# A minibinder against a Cetobacterium phosphoesterase

The target was a phosphoesterase from Cetobacterium.

Target sequence: MKILIITDSHGNTNKIYDIISQESPNIIIWTGDHSWDGEECSFAFPDIKFYIVRGNCDIFDRKFNDNEIFDIDGIKIFITHGHLYNVKKEMYTLEAIAEKYDVDAVCFGHTHIPYYEEKNGIKYFNPGALKDNRYGVLLIENKELIFSYKEIK

Starting binder sequence: MSPEEIAEKLRNVRSMTVEEAQRIAQSIMRSQYSISLSDAEEILSVAEEAIFIRGPRDRSPANTAIYQIKFLARYIISRAQ

Predicted complex (target, then binder):
């Protein structure tokens, strides 16, 4: 199973068609800034499942939540933009929430900085910003989660 | 199908069938390297107008194809810059 992880598009979605054609994902996670960019993309690709949350710039979007948790074959993934958990300054608050929800992974954004760490059995991943030509790929094979940073060529 | 024919069909979006919208998307995909910057810009503008007329949150197959046309046009424009 292949999942695209996209964040911080900020209206820069001009390469998304090429990314989707190259990666052939089953699921796209879009962690905001802007949630509308993800929703618009979902209209063009109805066979892909989109999980979309709001970022700090999406305050007037009434359709999407700030956080979501979804389950794939018992693997729980927490998706958030991260702005509500002060991720630009510290990871402690996001880590505490992820532990409270007992999730296997967290996909986030906001910082525009690629990030990967494992702590207490939880994987934390930020692909960096789509506006900076960055996205991520999550491969789920035999219940293992493999995150990869990607750049648009 | 020529860029001019594409734009004209998109201007008549209220009567456009899903098959016509899909055929347009396929035509752009096949000829994307021969579509000029100015033609892609016109296609994008008319596709955005068509989406507005039909409703930007309409999930019909015709609207799906028009959104694909929009994203294809944006990709062609970005490649030319």
């Amino acid at each position: 199973m292949k999942i695209l992880i996209i964040t911080d598009s900020h209206g820069n979605t001009n390469k998304i068609y090429d990314i989707i054609s190259q990666e052939s994902p089953n699921i796209i996670i879009w962690t905001g800034d802007h949630s509308w960019d993800g929703e618009e993309c979902s209209f063009a690709f109805p066979d892909i499942k989109f999980y979309i949350v709001r970022g700090n710039c999406d305050i007037f979007d009434r359709k999407f939540n700030d956080n979501e948790i979804f389950d794939i074959d018992g693997i729980k993934i927490f998706i958030t933009h991260g702005h509500l958990y002060n991720v630009k300054k510290e990871m402690y608050t996001l880590e505490a929430i992820a532990e409270k929800y007992d999730v296997d992974a967290v996909c986030f954004g906001h910082t525009h900085i690629p990030y990967y760490e494992e702590k207490n059995g939880i994987k934390y991943f930020n692909p960096g910003a789509l506006k900076d030509n960055r996205y991520g790929v999550l491969l789920i094979e035999n219940k293992e989660l493999i995150f990869s940073y990607k750049e648009i060529k | 199908m020529s860029p001019e024919e594409i734009a004209e069909k998109l201007r008549n979006v209220r009567s456009m069938t899903v098959e016509e919208a899909q055929r347009i998307a396929q035509s752009i995909m096949r000829s994307q390297y021969s579509i000029s910057l100015s033609d892609a810009e016109e296609i994008l503008s008319v596709a955005e107008e068509a989406i507005f007329i039909r409703g930007p949150r309409d999930r019909s197959p015709a609207n799906t194809a028009i959104y694909q046309i929009k994203f294809l046009a944006r990709y062609i424009i970005s490649r030319a810059q």

All structures and outcomes described here were computed rather than measured, and real binding may differ.

## Helix 4 opposite the target's E40 to A44

The first design carried Y67K, in helix 4 of the binder, where Y67 lay against the target's E40, F43 and A44. Predicted affinity fell sharply relative to the start. The variant could not be placed reliably on the target, so its contacts were unknown. Lysine might have paired with E40, but its slender chain was probably a poor substitute for a broad ring beside F43 and A44.

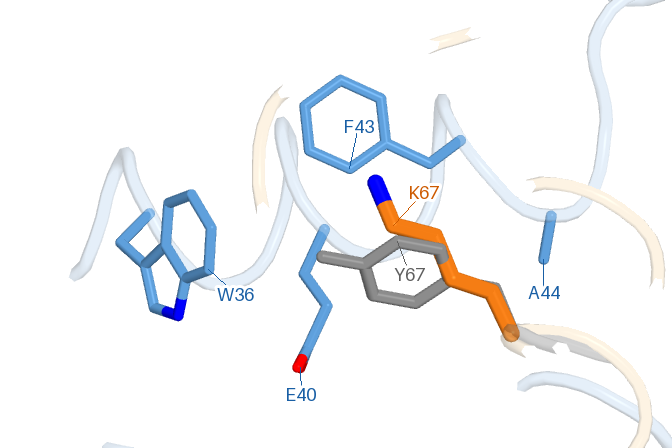
Y67K is laid onto the earlier design's pose, with the old side chain in gray, the new one in orange, and target residues W36, E40, F43 and A44 in blue. Each close-up shows one of several predicted models, with close polar atoms joined by dashes; the text follows the consensus of the predictions, so the two can differ.

One helical turn along, F71L replaced a ring that rested on the target's I16, E40, C41 and A44. Introducing it lowered the binder's predicted affinity, and no dependable binding geometry emerged. Leucine is hydrophobic but smaller and not flat, which suggested that this largely nonpolar patch selected for shape as well as greasiness.

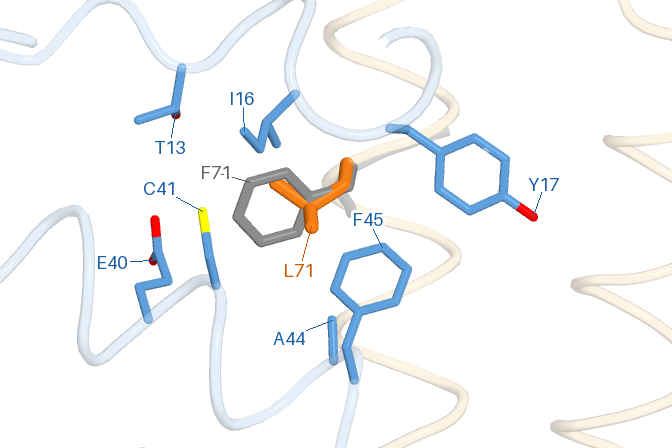
F71L is shown among target residues including I16, E40, C41 and A44.

The next design examined Y67R, again removing the tyrosine that covered the target's E40, F43 and A44. Modelled binding was greatly diminished, and the binder's position was uncertain. Arginine ends in a flat group that can stack on aromatic rings, but this charged group apparently could not stand in for tyrosine. The start remained the best design so far.

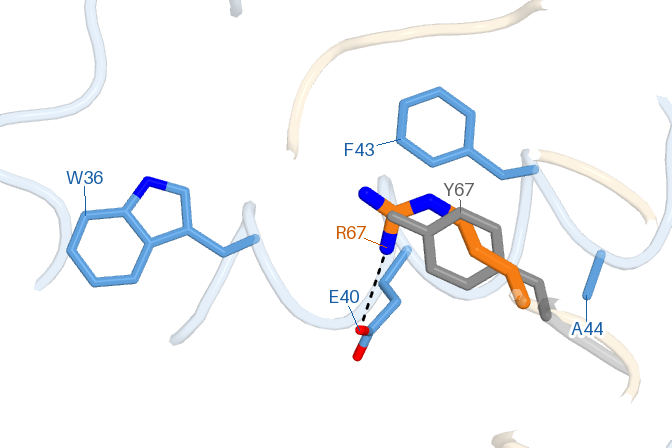
Y67R is shown with target residues W36, E40, F43 and A44.

## The polar loop at the target's T13 and N14

R74K altered a helix 4 arginine that hydrogen-bonded to the target's T13, lay against N14 and formed a salt bridge with E40. The edit left the design a stronger binder in the prediction, and it was carried forward. K74 kept the T13 and N14 contacts but lacked the salt bridge, while the binder's R57 came near the like-charged K63 of the target. These contacts did not explain the gain, although the slimmer lysine may have fitted more easily beside the loop.

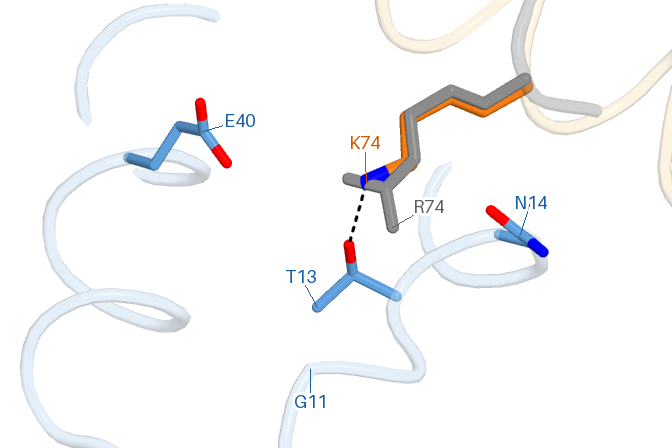
R74K is shown with target residues G11, T13, N14 and E40.

K74I then replaced that lysine, with its bond to the target's T13 and its packing against N14. For this variant, computed affinity dropped far below that of the best design so far. I74 still touched N14, and the binder's S78 gained a hydrogen bond to it, but the T13 bond was gone. A branched hydrocarbon side chain cannot donate a hydrogen bond, a likely handicap at this polar site.

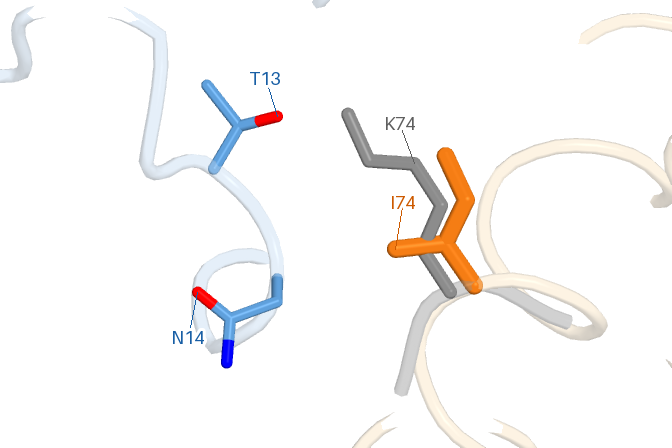
K74I is shown beside target residues T13 and N14.

P56G/K74H changed both a binder loop proline that grazed the target's F43 and the lysine that engaged T13 and N14. Together the edits greatly lowered predicted affinity. G56 made no lasting contact, and H74 kept only the packing against N14. The loss came even though the binder's R59 gained hydrogen bonds to the target backbone at S42, F45 and P46, and neither it nor R57 remained near the target's K63. A floppier loop or the missing T13 bond could have been responsible, but this design did not separate them.

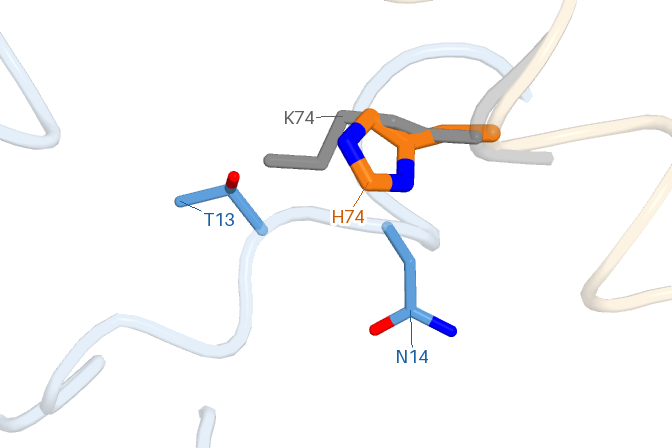
The K74H edit of the pair is shown beside target residues T13 and N14.

## The nonpolar face of helix 4

The following design tested L72I, at a binder leucine that leaned on the target's Y17. Modelled binding was essentially unaffected, and the edit was not adopted. I72 met the same tyrosine, suggesting that this contact tolerated either branching pattern in an aliphatic side chain of this size.

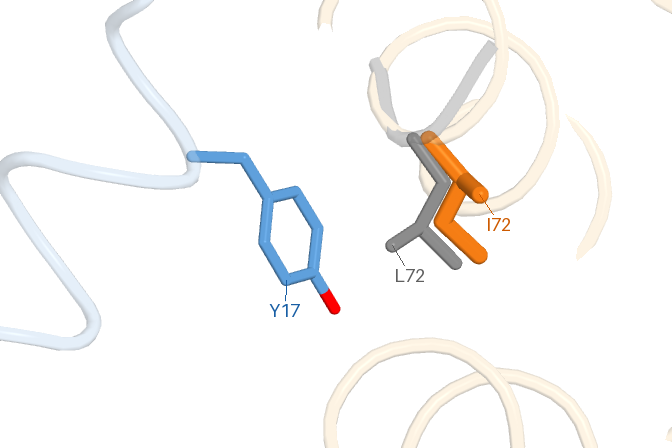
L72I is shown against target residue Y17.

Y67M put methionine in place of the ring that spanned the target's E40, F43 and A44. It left a much weaker predicted binder than the best design so far, with no well-defined placement on the target. Because methionine is uncharged, the earlier losses at position 67 were hard to blame on positive charge alone. The missing tyrosine ring was the explanation that fitted all three replacements.

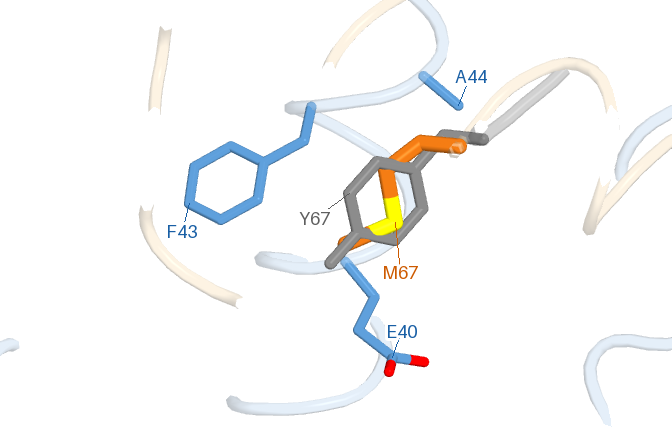
Y67M is shown with target residues E40, F43 and A44.

F71W enlarged the binder ring seated among the target's I16, E40, C41 and A44. Expected affinity fell steeply, and the arrangement of the complex was left in doubt. The indole may have been too bulky for the space between the two target helices. With the smaller leucine also disfavored, phenylalanine appeared to be the closest fit of those tried.

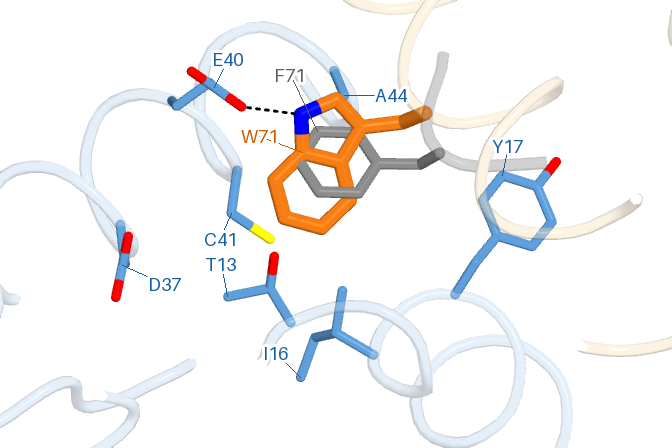
F71W is shown among target residues including I16, Y17, E40, C41 and A44.

## The end of helix 4 opposite the target's T13 to D18

Y75A trimmed a binder tyrosine that packed against the target's D18 and shared a backbone hydrogen bond with N14. Introducing it raised predicted affinity greatly, making R74K/Y75A the best design so far. A75 settled against the target's Y17. The binder's K74 added packing on T13 and a hydrogen bond to N14, and its R79 formed a salt bridge with D18. Removing the large ring probably let these neighbors reach their partners, so that a smaller residue gave a better-fitting interface.

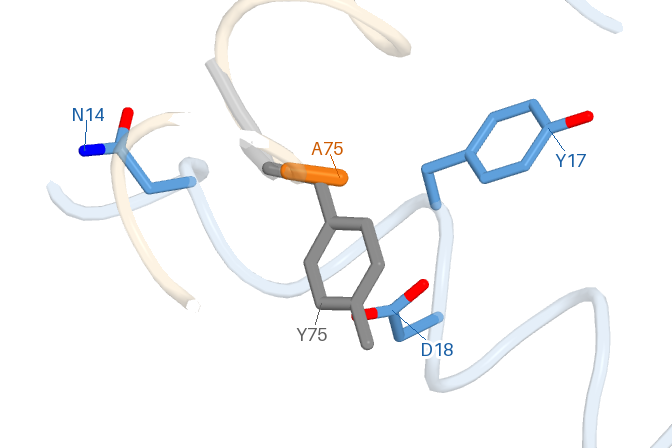
Y75A is shown with target residues N14, Y17 and D18.

On this new background K74H was examined alone, replacing a lysine that now packed against and hydrogen-bonded to both T13 and N14 of the target. Computed binding was diminished. H74 retained only the N14 packing, and a new bond from the binder's S78 to N14 did not make up the difference. Histidine, shorter and stiffer than lysine, seemed unable to reach T13.

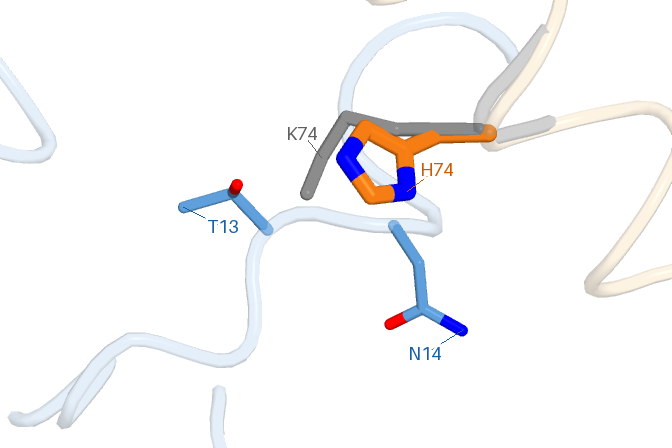
K74H is shown beside target residues T13 and N14.

K74R restored the starting arginine in place of the same lysine, bonded to the target's T13 and N14. This left the design a weaker binder in the model. R74 bonded to T13 and touched N14, but lacked lysine's packing on T13 and hydrogen bond to N14. Lysine had thus outranked arginine on two backgrounds, suggesting that its compact tip suited the loop and that positive charge was not the whole requirement.

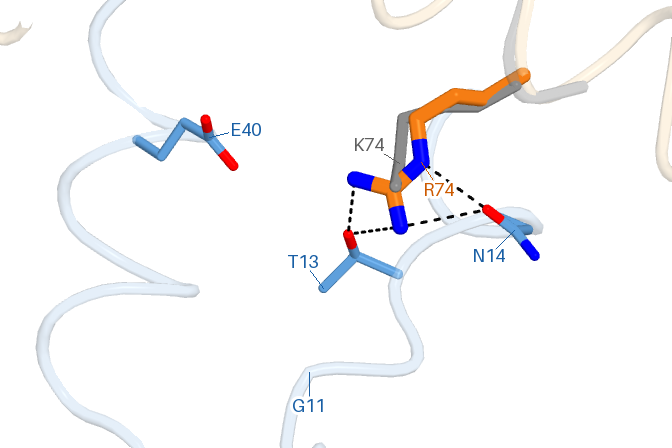
K74R is shown with target residues G11, T13, N14 and E40.

K74S/A75I shortened the lysine at the target's T13 and N14 and enlarged the alanine against Y17. Predicted affinity for this variant fell far below that of the best design so far. S74 merely touched N14. I75 made a backbone hydrogen bond with N14 and lay against the target's K15 and D18 instead of Y17, while the binder's S78 also met K15. Lost side-chain hydrogen bonds and added bulk were both plausible causes, and their shares could not be assigned.

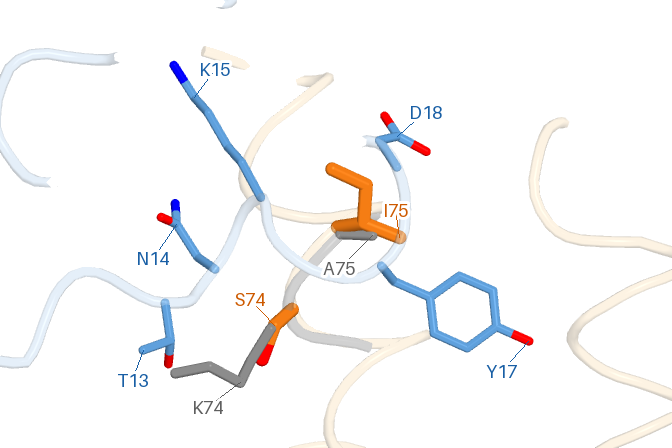
K74S/A75I is shown with target residues T13, N14, K15, Y17 and D18.

A75K changed only the alanine that rested on the target's Y17. Introducing it sharply lowered modelled affinity. K75 touched Y17 and D18 and formed a salt bridge with D18, but the binder's R79 lost its own bridge to that aspartate, and its R57 lost contact with the target's W36. The new ion pair therefore seemed only to displace an existing one. Like tyrosine and isoleucine, lysine was probably too large for this position.

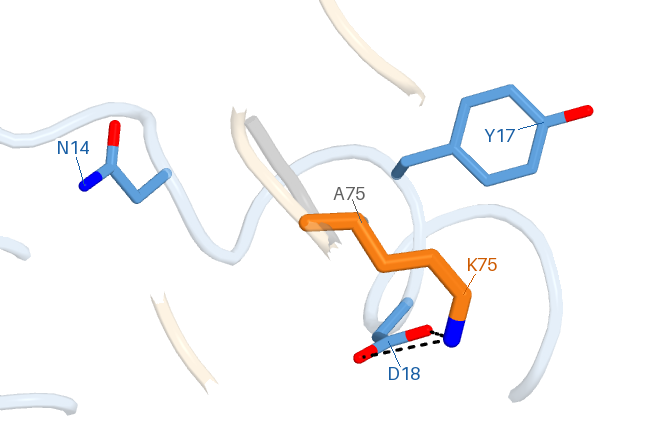
A75K is shown with target residues N14, Y17 and D18.

## Helix 2 and the margins of the interface

Next came M29A, at a methionine in the binder's helix 2 that only brushed the target's Y17. Predicted binding was about the same, and the edit was not kept. A29 had no persistent contact with the target, so the methionine's glancing touch had probably contributed little.

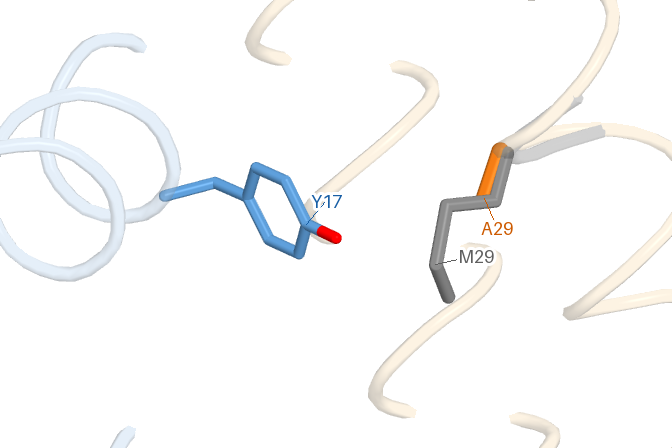
M29A is shown near target residue Y17.

T64E placed an acidic side chain early in helix 4, where threonine lay against the target's P46. It made for a weaker predicted binder. E64 touched both F43 and P46, the binder's R57 gained a salt bridge with the target's D61, and its R59 bonded to the S42 backbone and was no longer near K63. These seemingly helpful contacts did not account for the decline. One possibility was the cost of stripping water from a carboxylate beside nonpolar residues.

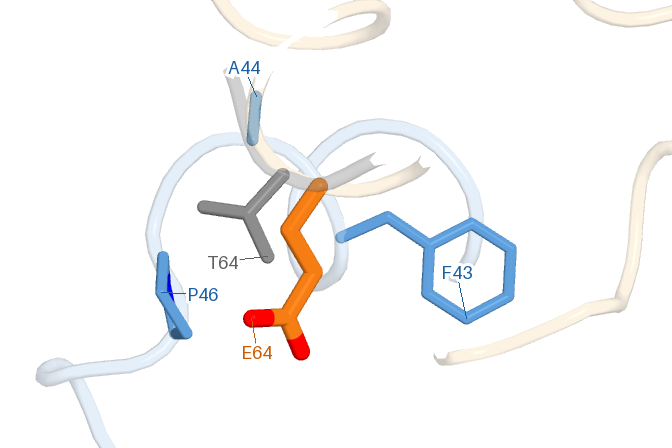
T64E is shown with target residues F43, A44 and P46.

I24A/L72I combined an edit in helix 2, where I24 had no sustained target contact, with one at the leucine that leaned on the target's Y17. Predicted affinity rose relative to the best design so far, and both edits were kept. A24 likewise made no lasting contact and I72 still met Y17, so the contacts offered no explanation. L72I alone had been neutral, but only while Y75 was present, and I24A was never tested alone. Neither edit could therefore take the credit.

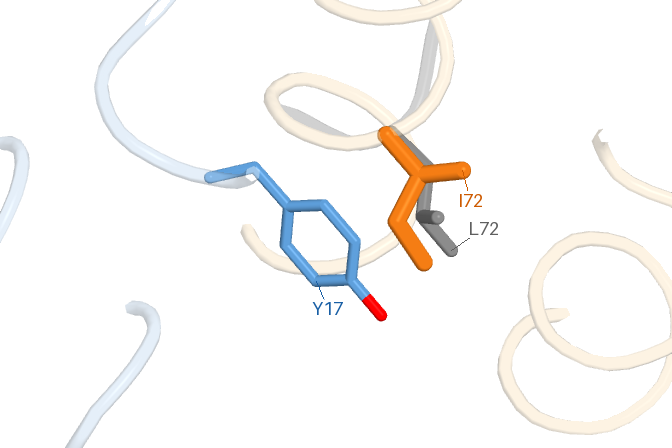
The L72I edit of the pair is shown against target residue Y17.

## The interface as a whole

The best design overall carried I24A/L72I/R74K/Y75A. Its predicted binding was far better than that of the start, and its interface was modelled with confidence.

Final binder sequence: MSPEEIAEKLRNVRSMTVEEAQRAAQSIMRSQYSISLSDAEEILSVAEEAIFIRGPRDRSPANTAIYQIKFIAKAIISRAQ

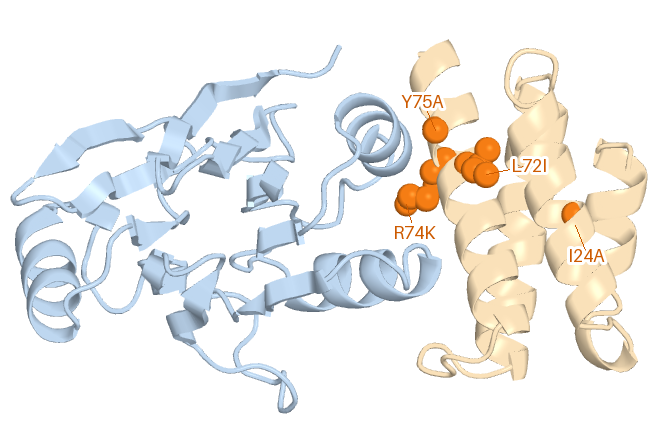
The final complex is shown with the target in pale blue, the binder in pale orange and the side chains that differ from the start as orange spheres.

For this target, the predictions favored a helix presenting two particular aromatic residues: tyrosine at binder position 67, over the target's E40, F43 and A44, and phenylalanine at 71, among I16, E40, C41 and A44. They preferred lysine at 74, within hydrogen-bonding reach of the target's T13, and a small residue, alanine, at 75, which appeared to leave the target's D18 free for the binder's R79. Either leucine or isoleucine served at 72 against the target's Y17, and threonine was preferred to glutamate at 64.

Around these positions, the binder's R57 and K70 formed salt bridges with the target's E39 and E40, respectively, while its R59 bonded to S42 and its Q68 to the A44 backbone, although no edit tested their importance. The predictions argued against replacing the ring at 67 with a flexible chain, shrinking or enlarging residue 71, placing a short or nonpolar side chain at 74, and adding bulk at 75, even when that bulk brought a salt bridge of its own.